# Mutating a two-helix minibinder against a DUF2892 protein

Our target is a DUF2892 domain-containing protein from an Elusimicrobiota bacterium. The site is mostly helical, with a broad hydrophobic face bordered by arginines and glutamates. Against it we have a 63-residue minibinder, two helices joined by a loop.

Here is the target, possibly one domain of the full protein: MLNRPATRIEDNTDQSINKRIREQAQERVARLATAPDEDVRRRMLELEYEWDVERAVEANMSLAVVATLLLGRFLDRRFYALTGVVGGFLLNHAARGWCPPLPALRRRGFRTAREIDEEHRALETALRSRSAAKDAAKQEEKKKRAAPDMAEREYIPYTD

And here is the starting binder: MDPLTLLNIIIIALLIYIVRRNPGRMSPIARRVAERVIEFDLRFLRILEEQEERERRRRRRRR

Every structure I describe, and every verdict on binding, is computed rather than measured. A script chooses the mutations, always in the binder, and each mutant is compared with the best design so far, which I call the working design.

## The C-terminal end and the middle of helix 2

Consider R58Y with R62H, a pair predicted to improve binding. The binder's Arg58, late in helix 2, lies close to the target's Arg28 and Arg43, positive against positive. Tyrosine instead packs on the target's Gln24 and hydrogen-bonds to its Glu27. In the binder's tail, His62 gives up a salt bridge to that glutamate. Relief of repulsion may explain the gain, though I can't separate the two mutations. Both enter the working design.

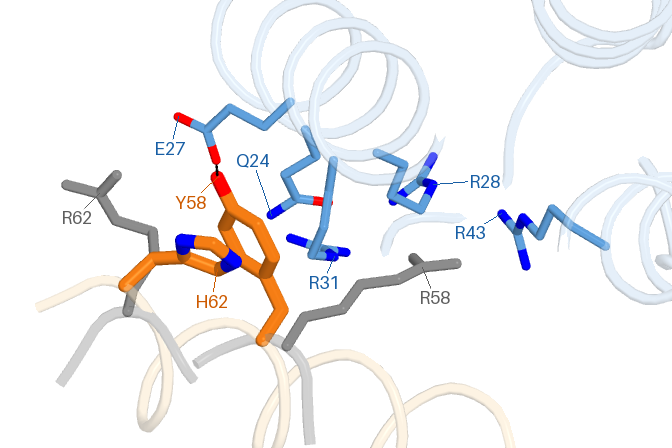
R58Y and R62H beside the target's Gln24, Glu27, Arg28, Arg31 and Arg43, with old side chains gray, new ones orange and target residues blue. Dashes in these pictures mark polar contacts in a single prediction; only those that persist from model to model count as bonds in the text.

Here's my read on F40V: probably no real difference in predicted affinity. Midway along helix 2, the phenylalanine reaches the target's Trp51, Ala59 and Leu63, while valine reaches only Leu63. The ring's extra contacts seem to add little, and the working design stays as it is.

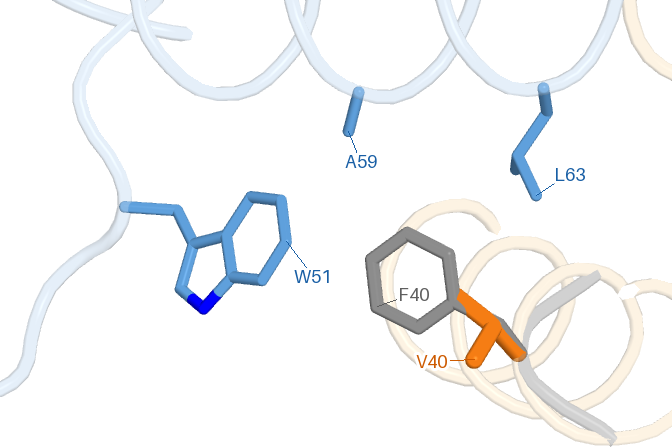
F40V with the target's Trp51, Ala59 and Leu63.

If I had to sum up the prediction for F40G with Q51M in a word, it'd be neutral. Gly40 hardly meets the target's Leu63. Further along helix 2, the binder's Gln51 packs on the target's Arg108 and Phe110 and hydrogen-bonds to the backbone of its Gly109; methionine simply rests on Gly109 and Phe110. Neither the ring nor that hydrogen bond looks essential. We keep neither mutation.

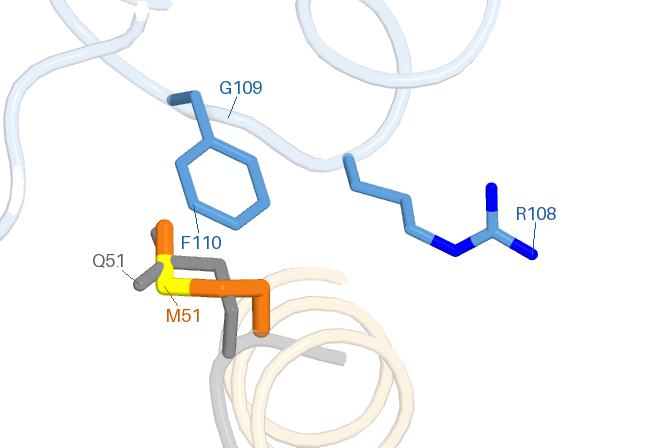
Q51M with the target's Arg108, Gly109 and Phe110.

For V37I with I47E, both in helix 2, the computed call is weakened binding. Ile37 adds the target's Leu63 to valine's contact with Val66. The binder's Ile47 lies against the target's Trp51 and Phe110, and glutamate holds on to only the tryptophan. I suspect the cost is a charge placed in an aromatic patch, but the mutations come together, and both are dropped.

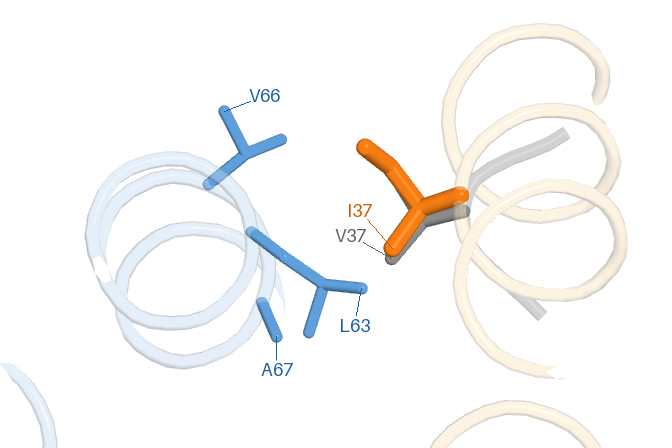
V37I with the target's Leu63, Val66 and Ala67.

## The hydrophobic face and the loop around target Arg108

The binder bearing L15G and L48K is predicted to engage the target far less tightly than the working design does. In helix 1, Leu15 covers the target's Ala67, Leu70 and Leu71; in helix 2, Leu48 packs on its Arg108 and Phe110. The mutant has no reliable pose, so I can't describe new contacts. Glycine could leave a hole and loosen the helix, and lysine could repel the arginine. Both leucines stay.

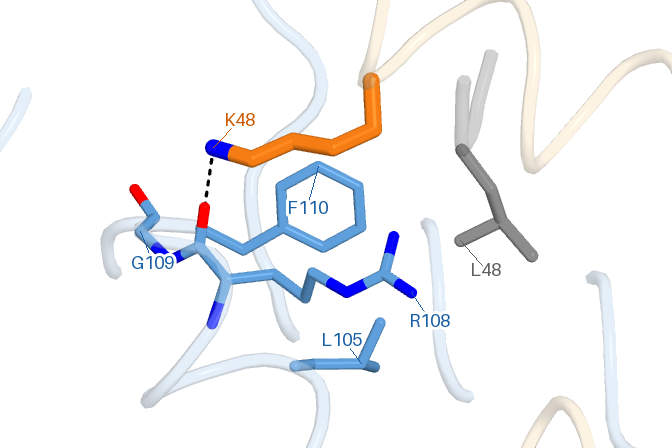
L48K with the target's Leu105, Arg108, Gly109 and Phe110.

Predicted binding under F40Q with L48I is preserved. Gln40 keeps only the target's Leu63, much as valine does. Ile48 retains the target's Arg108 and Phe110 and adds Leu105, although the binder's neighboring Ile47 slips off Phe110. A similar hydrophobic side chain apparently serves at 48, but we carry nothing forward.

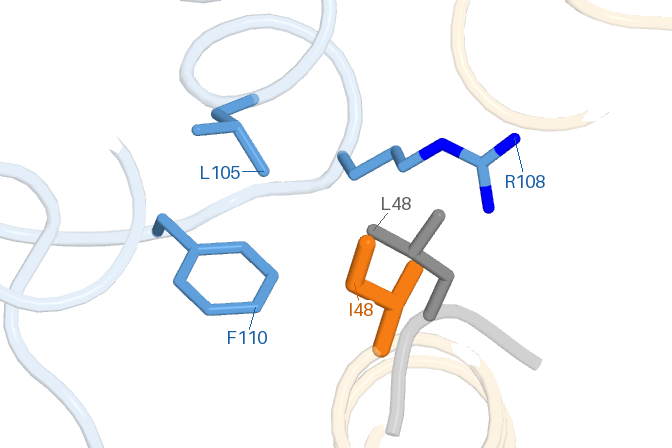
L48I with the target's Leu105, Arg108 and Phe110.

Now consider E52L with E55I, which the model expects to worsen binding sharply. On helix 2, Glu52 only brushes the target's Arg108, but Glu55 makes a salt bridge with its Arg20 and a hydrogen bond with its Gln24. This mutant also finds no trustworthy pose. Stripping two negative charges from beside an arginine-rich surface is a plausible cause, and we keep the glutamates.

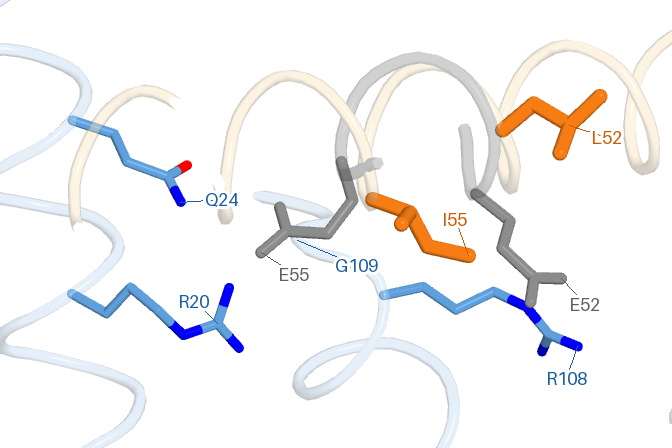
E55I and E52L, laid onto the working design's pose, with the target's Arg20, Gln24, Arg108 and Gly109.

## Around the connecting loop and along the charged edge

My read on P23G is that predicted affinity hardly moves. This position is in the binder's connecting loop, where neither residue makes lasting contact with the target. A few contacts shift elsewhere, but the added flexibility seems immaterial. The proline stays.

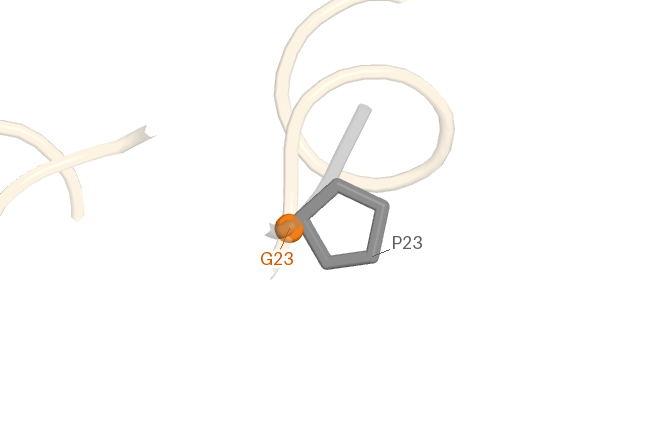
P23G, with no target residue close enough to draw.

In a word, the forecast for I18M is neutral. Near the end of helix 1, isoleucine touches the target's Leu70, Leu71, Phe74 and Leu75. Methionine loses Leu75, while the binder's Asn22 gains a hydrogen bond to the backbone of Phe74. Either hydrophobic side chain appears to suit this oily patch, and we stay with isoleucine.

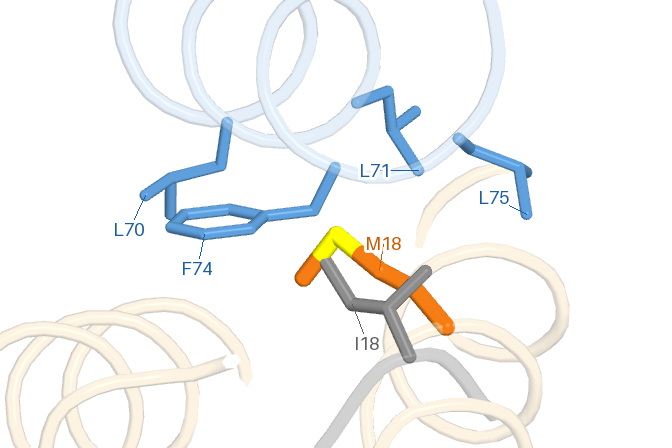
I18M with the target's Leu70, Leu71, Phe74 and Leu75.

With R61W, the computed call is unchanged binding. At the end of helix 2, the arginine sits near the target's Arg31, and tryptophan only grazes that residue and Glu27. Removing a like charge brings no clear benefit here, perhaps because the position is so peripheral. We don't take it.

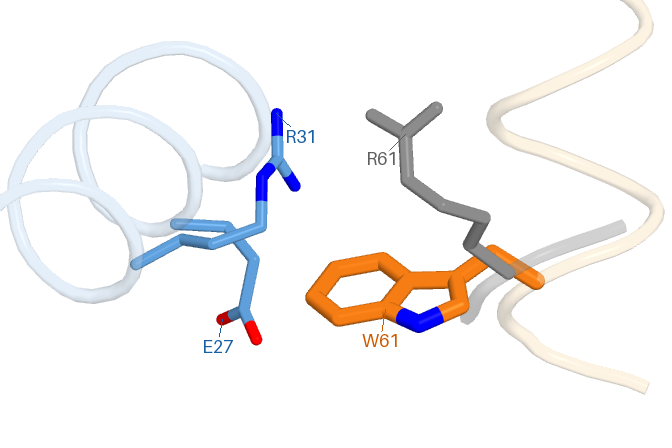
R61W with the target's Glu27 and Arg31.

The binder bearing M26K and E55T is expected to hold the target less tightly. In the connecting loop, Met26 packs on the target's Phe74, a contact lysine loses. Thr55 hydrogen-bonds to the backbone of the target's Arg108, giving up glutamate's links to Arg20 and Gln24. Both mutants lacking Glu55 fare worse, which suggests its charge matters, though each carries a second mutation. The working design stands.

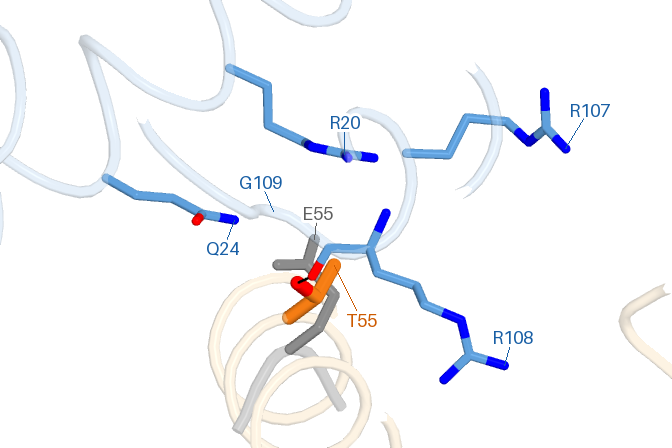
E55T with the target's Arg20, Gln24, Arg107, Arg108 and Gly109.

## Helix 2 against target Gly109 and Phe110

Predicted binding under Q51P is improved. Proline gives up glutamine's hydrogen bond and packs along the target's Arg108, Gly109 and Phe110. Downstream, the binder's Glu55 switches its salt bridge from the target's Arg20 to Arg28, and the binder's Tyr58 leaves Gln24 and Glu27 to pack on Arg28 too. Proline usually disturbs a helix, so I infer that a bend, together with the ring's compact fit, reseats this end of the binder. Pro51 joins the working design.

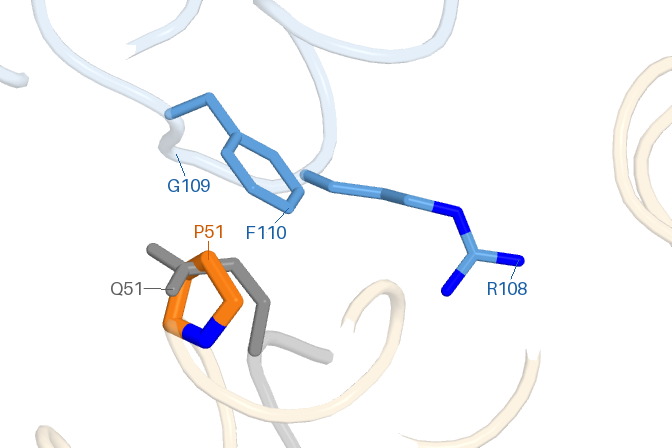
Q51P with the target's Arg108, Gly109 and Phe110.

Consider D41H with P51M, predicted to worsen binding greatly. In mid-helix 2, His41 packs on the target's Leu63 just as aspartate does. Met51 loses the target's Arg108, and the binder's Glu55 and Tyr58 swing away from Arg28, back toward their earlier partners. Undoing the proline's arrangement probably contributes, but methionine is tolerated in the earlier mutant with F40G, so His41 may share the cost. We take neither.

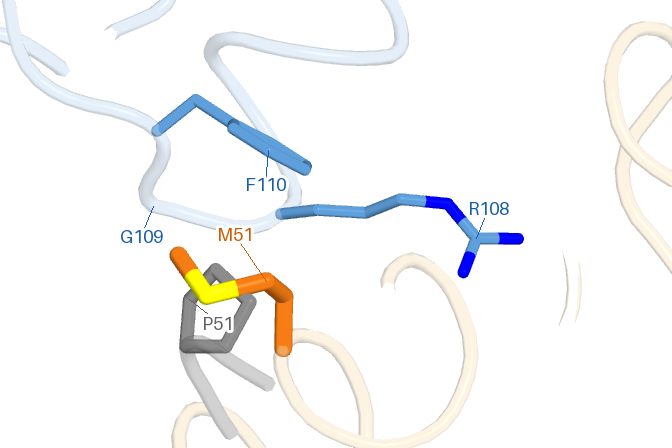
P51M with the target's Arg108, Gly109 and Phe110.

## Both helices against the target's central helix

Here's my read on L7F with L15H, both in helix 1: probably a gain in modelled affinity. Leu7 has no persistent contact, whereas phenylalanine reaches the target's Ala64. His15 keeps leucine's packing on the target's Ala67, Leu70 and Leu71 and adds a hydrogen bond to the Ala67 backbone. Elsewhere, the binder's Ile11 settles on Ala67 and its Glu49 pairs with the target's Arg108. Small alanines plausibly leave room for rings, though I can't credit either mutation alone. Both go into the working design.

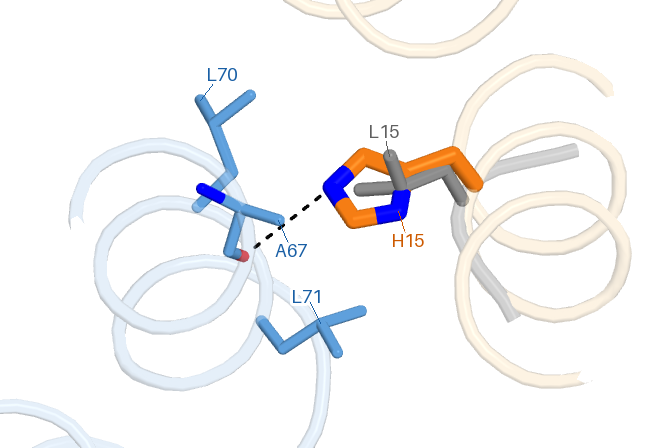
L15H with the target's Ala67, Leu70 and Leu71.

My one word for the prediction on V33A is worse, and by a wide margin. Early in helix 2, valine only skims the target's Val66 and Leu70. Alanine actually packs on Leu70, while the binder's Ile11 loses the target's Ala67. These small changes don't explain so large a drop; perhaps valine helps brace the binder's helices. We keep it.

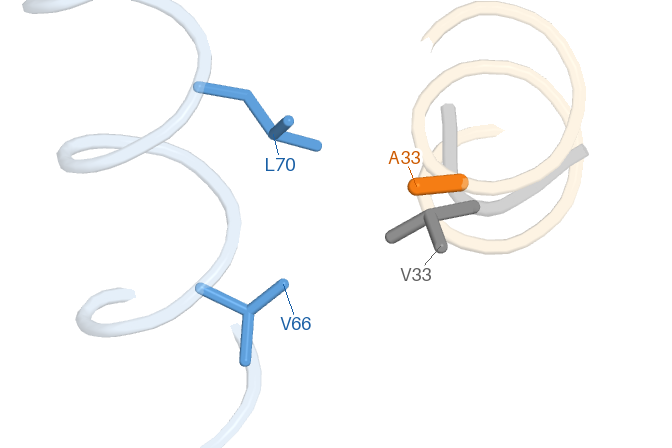
V33A with the target's Val66 and Leu70.

For N22D with V37T, the computed call is no real change. Neither residue at loop position 22 holds a steady contact with the target. Val37 now packs on the target's Leu63 and Ala67, and threonine keeps just Ala67. Its valine-like shape may be enough despite the hydroxyl. We leave both mutations behind.

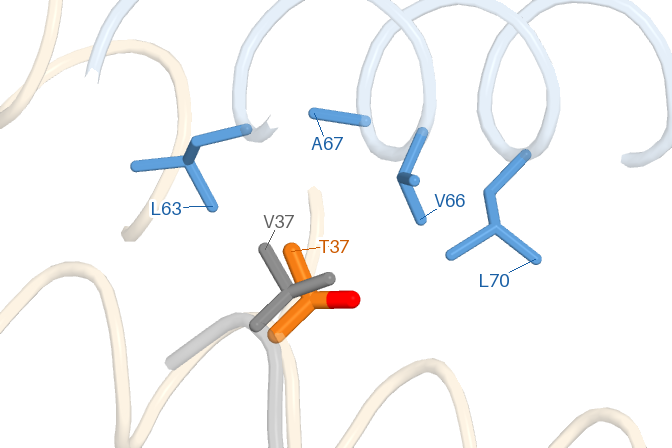
V37T with the target's Leu63, Val66, Ala67 and Leu70.

The binder bearing D41H and R43A is predicted to engage the target less tightly. His41 again packs on the target's Leu63, and neither residue at the binder's position 43, also in helix 2, makes sustained contact. The binder's Val37 loses Leu63, and its Arg54 loses a salt bridge with the target's Glu50. Both mutants containing His41 fall back, so I suspect the histidine, without a single mutant to confirm it. Neither mutation is kept.

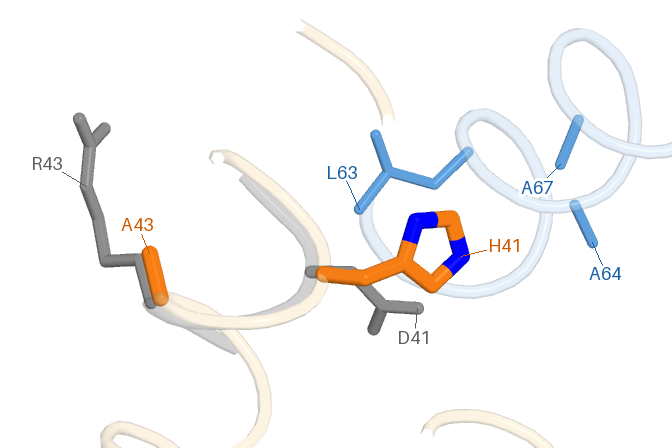
D41H and R43A with the target's Leu63, Ala64 and Ala67.

## The whole interface

Our best design carries L7F, L15H, Q51P, R58Y and R62H. It is predicted to bind far better than the starting binder, with a confidently modelled interface.

Its sequence is: MDPLTLFNIIIIALHIYIVRRNPGRMSPIARRVAERVIEFDLRFLRILEEPEERERRYRRRHR

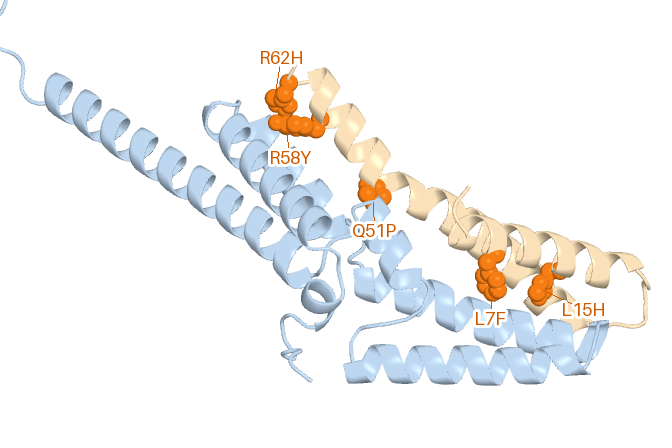
The final complex, with the target pale blue, the binder pale orange and side chains that differ from the start as orange spheres.

So what does this target want? The predictions favor hydrophobic coverage of its face from Ala56 to Leu75, supplied by binder positions 7, 11, 14, 17, 18, 26, 37 and 44, with a histidine at 15 that both packs and hydrogen-bonds. Around the target's Phe110, they favor aliphatic side chains at binder positions 47 and 48 and proline at 51. Opposite its arginines, they favor acidic binder residues at 2, 49 and 55, and tyrosine at 58. Some of these choices rest on contacts alone or on paired mutations.

Binder positions 22, 23, 40 and 61 look forgiving. The clearest predicted warning is against shrinking the binder's Val33. More tentatively, avoid glycine at 15, charges at 26, 47 or 48, histidine in place of Asp41, and loss of the negative charge at 55.